# Mutating an antibody Fv against an Imm74 family immunity protein

The target, an Imm74 family immunity protein from Bacillales: MKIIGTSSYIKIQDFVGKSMIIEGEMIVNGFVAYKSSMTHWEEPNRHIIVSDEDRERLIKAVVEESKNKGFSIEFE

The starting antibody Fv: VH: EVKLVESGGGLVKPGGSLKLSCTASGIELSRHIMSWVRQIPEKRLEWVASIMRSGTAYYPDSVKGRFTISRDNVRNILYLQMSSLRSEDTALYYCARLGYLNYWGQGTLVTVSS VL: DIVMTQAAFSNPVTLGTSASISCRSTKSVDEDDFYYNFYWYLQKPGQSPQLLIYQISELASGVPDRFSSSGSGTDFTLRISRVEAEDVGVYYCAQEYLAQVTFGGGTKLEIK

Co-folded model of the target and the binder:
Amino acid sequence: MKIIGTSSYIKIQDFVGKSMIIEGEMIVNGFVAYKSSMTHWEEPNRHIIVSDEDRERLIKAVVEESKNKGFSIEFE
Amino acid sequence: EVKLVESGGGLVKPGGSLKLSCTASGIELSRHIMSWVRQIPEKRLEWVASIMRSGTAYYPDSVKGRFTISRDNVRNILYLQMSSLRSEDTALYYCARLGYLNYWGQGTLVTVSS
Amino acid sequence: DIVMTQAAFSNPVTLGTSASISCRSTKSVDEDDFYYNFYWYLQKPGQSPQLLIYQISELASGVPDRFSSSGSGTDFTLRISRVEAEDVGVYYCAQEYLAQVTFGGGTKLEIK
């Protein structure tokens, strides 16, 4: 999983190449992401449904990847 | 629908103090970085304060020590306490969330004049 | 201290032609730094500023694709293809690092 971030969102990309923008806020040494913003994949994959199970799987993957970067990503 | 409404502007003499308020609806201020940005009439924008979720505040050198950003999480109001005001502080003051999730108020005018 | 420099006026353009607005920063920044961002704002007459571009080249929601932006290091450019009358206003670049923001001086778009 690849994670690219700014002050108010992160963009994640899975190994298949689907990407999602997850809104949030930067904090000192980290980012707080909003689960409620995980509503759709970016084009051309917008038609693929994001289920609750998909959301939880993606959250777990993001948190795991962030540990390797020394950068805390928390979800609310 | 997010709405930010500034108030508390007015005329003040140099050396005086003024406290601006920004009442927010549709957004919970305690969850976001919030900023004050001022605009000298018909001229440039200047950032003057930000407050992070933690309460950590940042200021440019031009206002540091004179301005204090704060918020009331219960009433959902952002504040800018201004003291030792100078004529160059005369501006329209916006309450804003900057960047990707972008919201601005309409501004409140502060005039510092003898 | 970071200074963002813009010319006060664009080169005048005819409606339907292209315009370019430049912004120069005194500090080169790492585009991959998480705390870094670069914005373009438009302030139309009588309105609050509105976001056009974030993260150097990304269009904000609702912004027409005739707007584009590029740049790196210290030099950034906003381009408007097919300028329309509604594009009149002042264009500001801005650089953010860890919630600390610097605006450019603004460039007023002039139409012949």

The site spans several target strands and their connecting loops. It offers a small polar loop (T6, S7, S8), hydrophobic side chains (I10, M26, F31, F71) and acidic ones (E23, E25, E76). Antibody residues are marked heavy or light and numbered sequentially along each chain.

Every structure and effect here is computed, and none has been confirmed by experiment. Each variant is built on and compared with the template, the best design so far.

## Light E96I and L98F

In CDR-L3, light E96 hydrogen-bonds to target S7 and light L98 rests against target M26. What happens with E96I and L98F together?

The variant is predicted to bind much more weakly, and it cannot be placed reliably on the target. Losing a polar partner for S7 or crowding M26 could be responsible, but the two mutations cannot be judged separately.

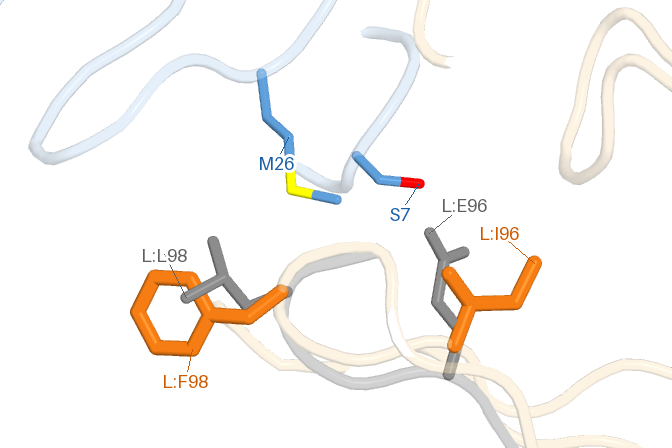
Light E96I and L98F, laid onto the template's pose near target S7 and M26, with old side chains gray, new ones orange and target residues blue. Only one of the repeated predictions is pictured each time, with dashes for its possible hydrogen bonds; a bond that most other predictions lack is treated as absent in the text.

## Light Y35K

Light Y35, in CDR-L1, lies against target M26 and hydrogen-bonds to the backbone of target N29. How does lysine fare here?

With Y35K, the antibody is predicted to bind far more weakly, and no dependable pose emerges. A flexible, charged chain is probably a poor substitute for a ring beside methionine.

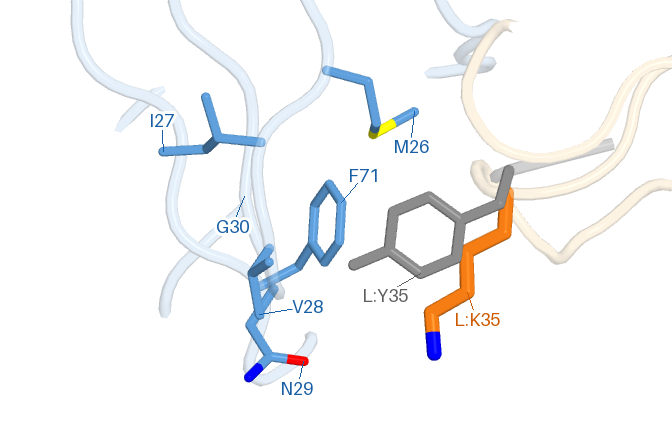
Light Y35K with target M26, N29, G30 and F71.

## Heavy R53E

Heavy R53, in CDR-H2, touches target E25 and V32 and forms a salt bridge with target E76. What does reversing its charge do?

R53E is predicted to bind more weakly. Its placement is uncertain, but a carboxylate here would likely be repelled by the glutamates that arginine complements.

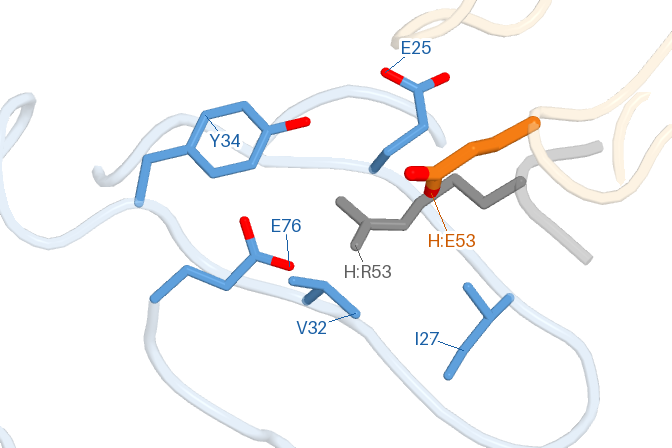
Heavy R53E with target E25, V32 and E76.

## Heavy L101A

Heavy L101, in CDR-H3, sits against target E23. Does trimming it to alanine matter?

Predicted binding is about the same, and the template keeps leucine. Alanine only grazes target S8, which suggests that the leucine's contact with E23 contributes little.

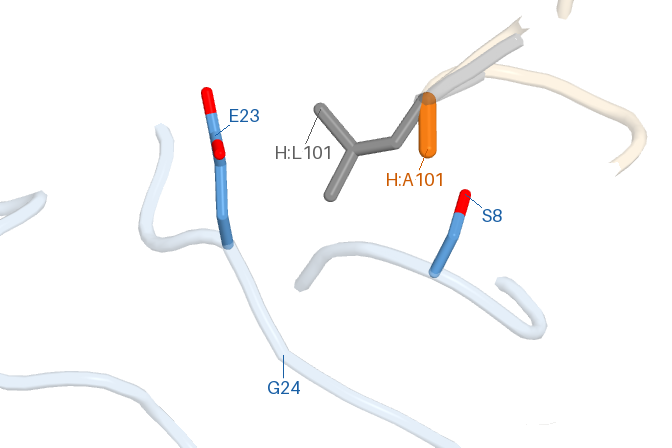
Heavy L101A with target S8, E23 and G24.

## Light Y35V

What if light Y35, with its contacts to target M26 and the N29 backbone, becomes a small hydrophobic valine?

This variant is predicted to bind more weakly, and its pose is unresolved. Hydrophobicity alone seems insufficient, since valine lacks both the reach and the hydroxyl of tyrosine.

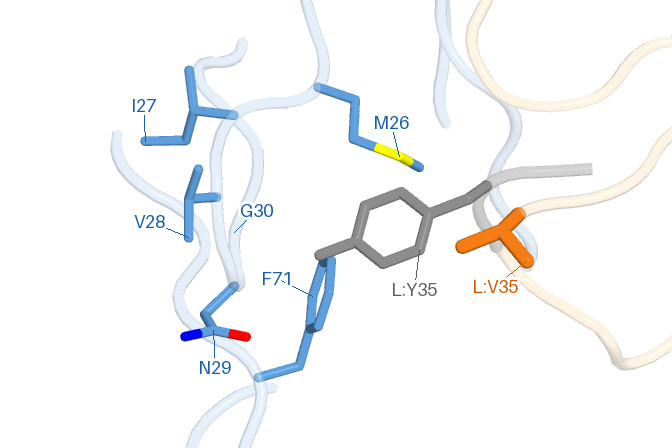
Light Y35V with target M26, N29, G30 and F71.

## Heavy S54R

Heavy S54, in CDR-H2, makes no lasting contact with the target. What follows from putting arginine there?

The antibody is predicted to bind more tightly, so S54R joins the template. The arginine forms a salt bridge with target E76, lies along E25 and V32, and hydrogen-bonds to E25 through its backbone. Its length and positive charge plausibly suit this acidic patch.

The pose also shifts. Heavy R31 gives up target Y34 and E76, heavy I33 meets target S8, and heavy M52 and R53 make new contacts with target E25. The gain may therefore reflect the whole rearrangement.

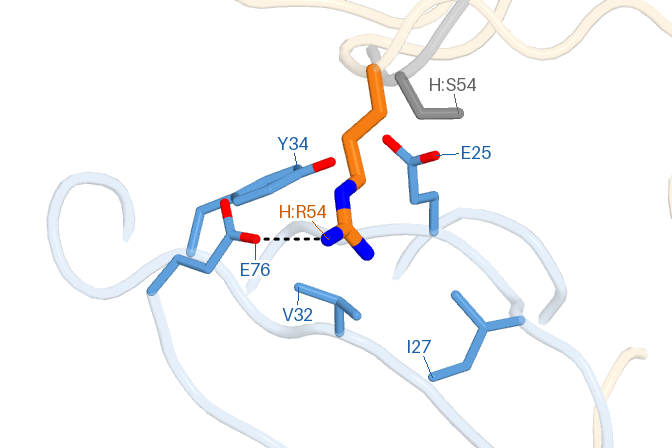
Heavy S54R, with the old binder laid onto the new pose, near target E25, V32 and E76.

## Light E96D

In the shifted pose, light E96 only brushes target S7. How does the shorter aspartate compare?

E96D is predicted to bind much more weakly, even though the aspartate hydrogen-bonds to S7. Light F34 and Y35 gain contacts around target G5, while heavy Y58 loses target M26 and heavy Y100 loses target E23. The heavy-chain losses may outweigh the gains, though the contacts do not clearly explain so large a drop.

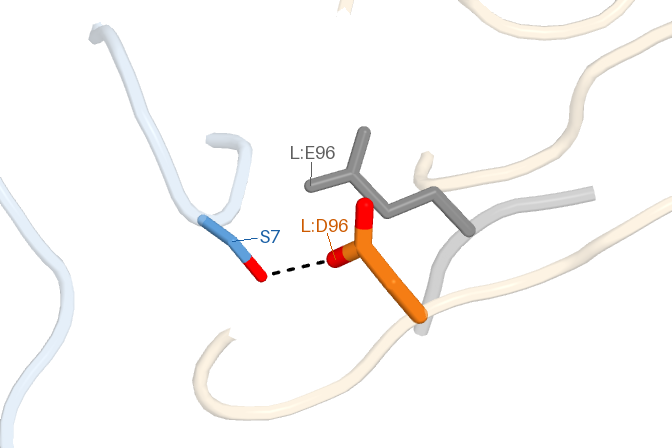
Light E96D with target S7.

## Heavy M52F

Heavy M52, in CDR-H2, now leans on target E25. What does an aromatic ring do in its place?

It gives a variant that is predicted to bind more tightly, and M52F is carried forward. Phenylalanine keeps the E25 contact and also reaches target S7. The broad, rigid ring probably fills the space between strand and loop better.

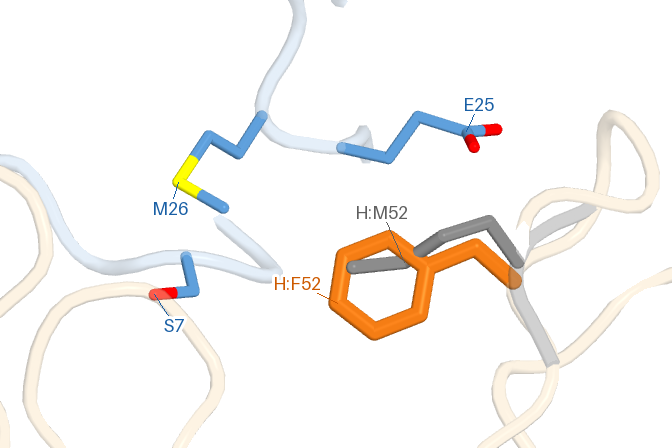
Heavy M52F with target S7, E25 and M26.

## Heavy H32N

Heavy H32, in CDR-H1, makes only glancing contact with target E23. Does asparagine change anything?

Predicted binding is essentially unchanged, and histidine stays. Asparagine has no consistent partner on the target, so this position appears peripheral in the current pose.

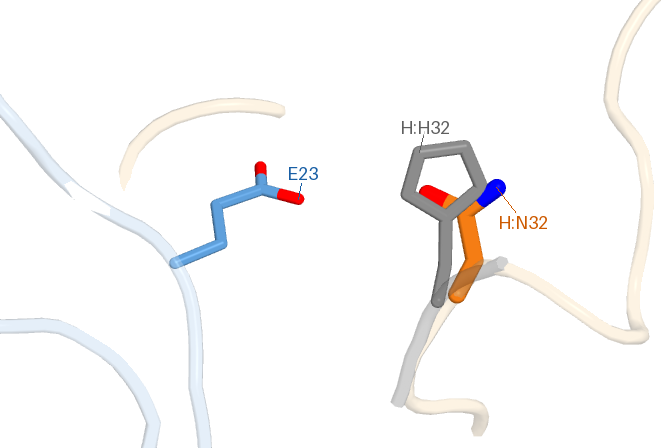
Heavy H32N with target E23.

## Light F34Q

Light F34, in CDR-L1, nestles among target G5, I10, F31 and F71. What is the effect of glutamine?

The F34Q variant is predicted to bind more weakly. Glutamine retains only the contact with F71, presumably because a slim polar side chain cannot cover this hydrophobic patch as a ring does.

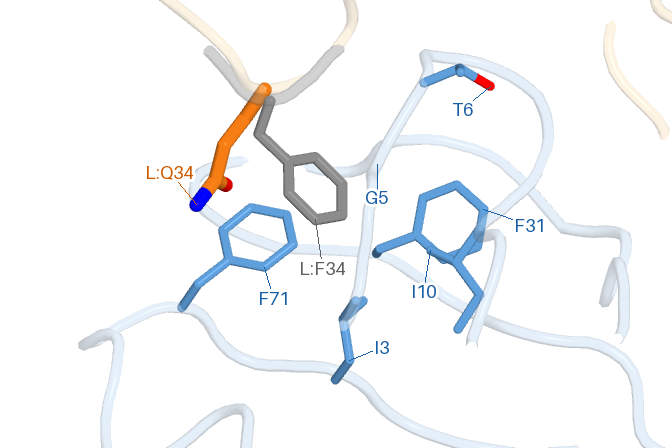
Light F34Q with target G5, I10, F31 and F71.

## Light F34D

And if light F34, against the same target G5, I10, F31 and F71, becomes aspartate?

Then the antibody is predicted to bind far more weakly. Aspartate touches target F71, forms a salt bridge with K69 and makes a backbone-to-backbone hydrogen bond with T6, while light Y35 loses target F71. The new polar bonds apparently cannot repay the lost packing and the cost of a charge beside nonpolar residues.

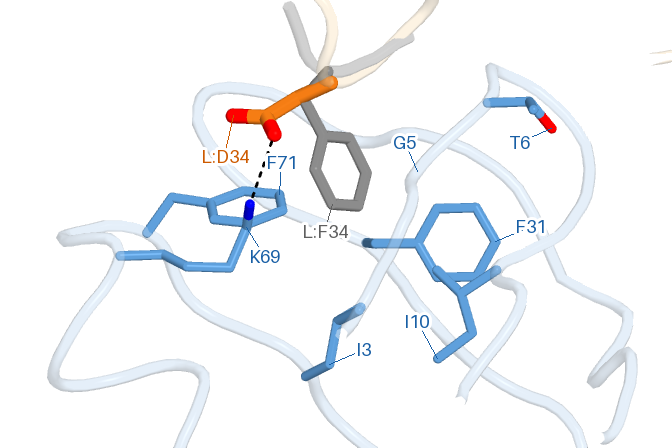
Light F34D with target T6, I10, F31, K69 and F71.

## Light Y35S

Light Y35 now lies against target M26 and F71, hydrogen-bonds to the G30 backbone, and uses its own backbone to bond with G5 and S7. How does serine, a hydroxyl without the ring, perform?

Y35S is predicted to bind much more weakly, with no trustworthy pose. Serine is probably too short to reach G30 or to cover the hydrophobic neighbors.

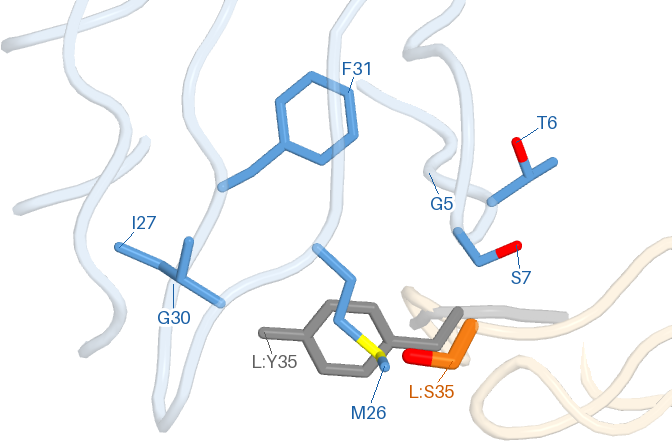
Light Y35S with target G5, S7, M26 and G30.

## Heavy F52L and Y100E

Heavy F52 contacts target S7 and E25. Heavy Y100, in CDR-H3, rests on target Y9, I21 and E23 and hydrogen-bonds to E23. What comes of combining F52L with Y100E?

The resulting antibody is predicted to bind far more weakly and cannot be positioned with confidence. Both rings are gone and a negative charge would sit near E23, so either mutation could contribute.

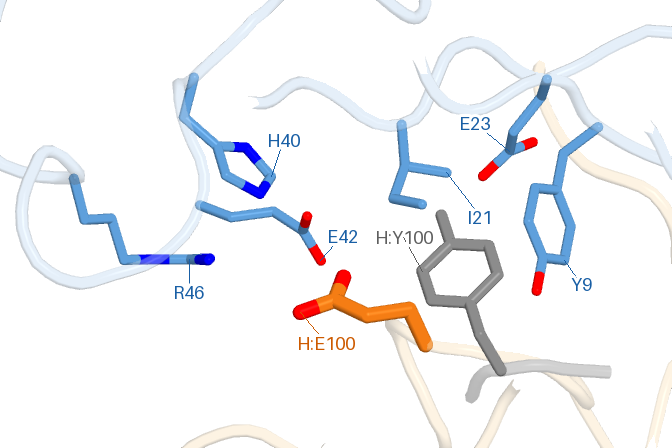
Heavy Y100E with target Y9, I21 and E23.

## Heavy I33Y and light N37D

Heavy I33, in CDR-H1, touches target S8, while light N37, in CDR-L1, touches target T6 and hydrogen-bonds to Y9. What do I33Y and N37D do together?

This variant is predicted to bind more tightly, and both mutations enter the template. Heavy Y33 stays on S8, and light D37 keeps the old contacts while also packing against Y9. Elsewhere, heavy F52 reaches target S8 and heavy R53 hydrogen-bonds to target S36, though heavy Y100 loses its packing against target E23. A closer fit around T6 to Y9 is a plausible cause, but neither mutation can be credited alone.

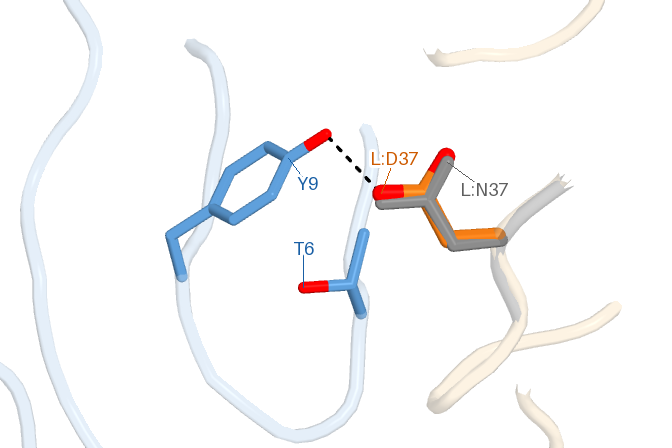
Light N37D with target T6 and Y9.

## Light Y35S and Y97I

Light Y35 contacts target S7, M26, G30 and F71, whereas light Y97, in CDR-L3, just skims S7. How does the template respond to Y35S with Y97I?

With both, it is predicted to bind more weakly. Serine makes only a backbone-to-backbone hydrogen bond with target G5, and isoleucine has no stable contact. Heavy Y100 regains packing on target E23 and light L98 meets target M26. Given the earlier result for Y35S alone, losing the light Y35 ring is the likelier cause.

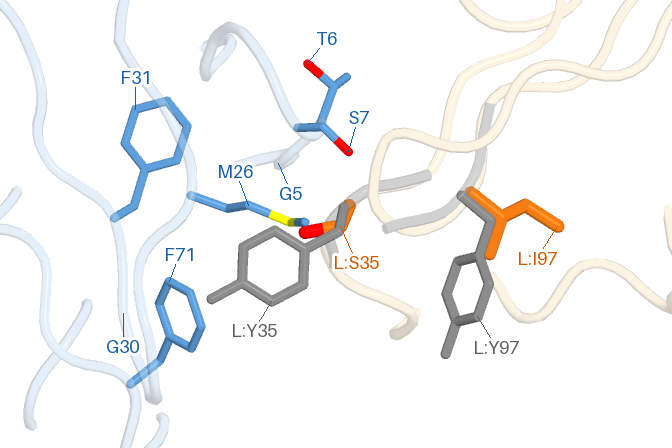
Light Y35S and Y97I with target G5, S7, M26, G30 and F71.

## Heavy F52D and light A99L

Heavy F52 spans target S7, S8 and E25, and the backbone of light A99, in CDR-L3, hydrogen-bonds to S7. Where do F52D and A99L lead?

The variant is predicted to bind much more weakly, and the pose moves. Aspartate meets target I27 and the V28 backbone, while leucine lies on target M26 and V28. Heavy H32 and Y33 pick up target E25, but heavy Y33 leaves target S8, and heavy R53 loses its backbone bond to E25 and its contact with target Y34. Repulsion from E25, added bulk near S7, or both may drive the shift.

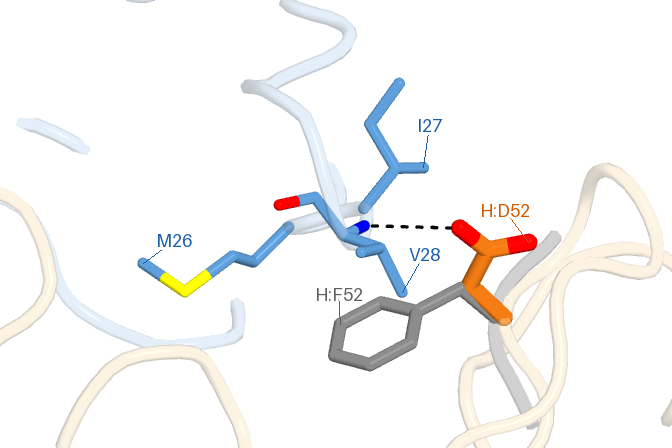
Heavy F52D, with the old binder laid onto the new pose, near target M26, I27 and V28.

## Heavy I33Y, M52F and S54R with light N37D

The best design carries these four mutations and is predicted to bind far more tightly than the starting antibody, with a confidently modelled interface.

Its sequence: VH: EVKLVESGGGLVKPGGSLKLSCTASGIELSRHYMSWVRQIPEKRLEWVASIFRRGTAYYPDSVKGRFTISRDNVRNILYLQMSSLRSEDTALYYCARLGYLNYWGQGTLVTVSS VL: DIVMTQAAFSNPVTLGTSASISCRSTKSVDEDDFYYDFYWYLQKPGQSPQLLIYQISELASGVPDRFSSSGSGTDFTLRISRVEAEDVGVYYCAQEYLAQVTFGGGTKLEIK

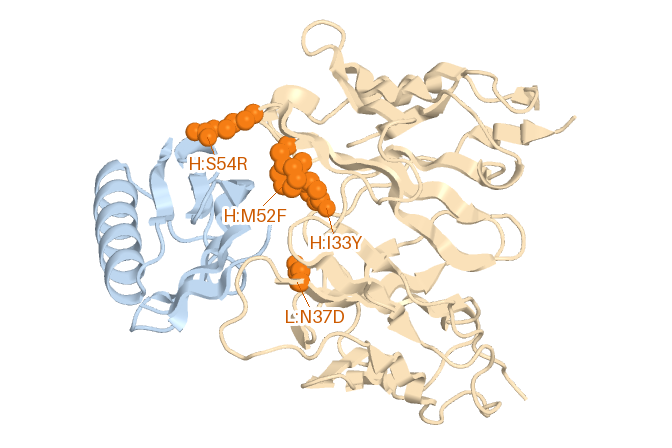
The whole complex, target pale blue and binder pale orange, with heavy I33Y, M52F and S54R and light N37D as orange spheres.

## What this target wants from a binder

The predictions favor aromatic residues at light 34 and 35, covering the hydrophobic surface of target I10, M26, F31 and F71. Every replacement tried at these positions is predicted to bind more weakly.

Near target E25 and E76, they favor arginines at heavy 53 and 54, with phenylalanine at heavy 52 bridging to the S7 loop. Heavy Y33 and light D37 are favored as a pair around target T6 to Y9. Heavy Y100 covers target Y9 and I21, although no variant isolates its contribution. Heavy 32 and 101 tolerate the substitutions tried.

The predictions argue against removing the interface rings, placing acids beside the target's glutamates, or shortening light E96. They also suggest that a new hydrogen bond or salt bridge is a poor trade when it costs established packing.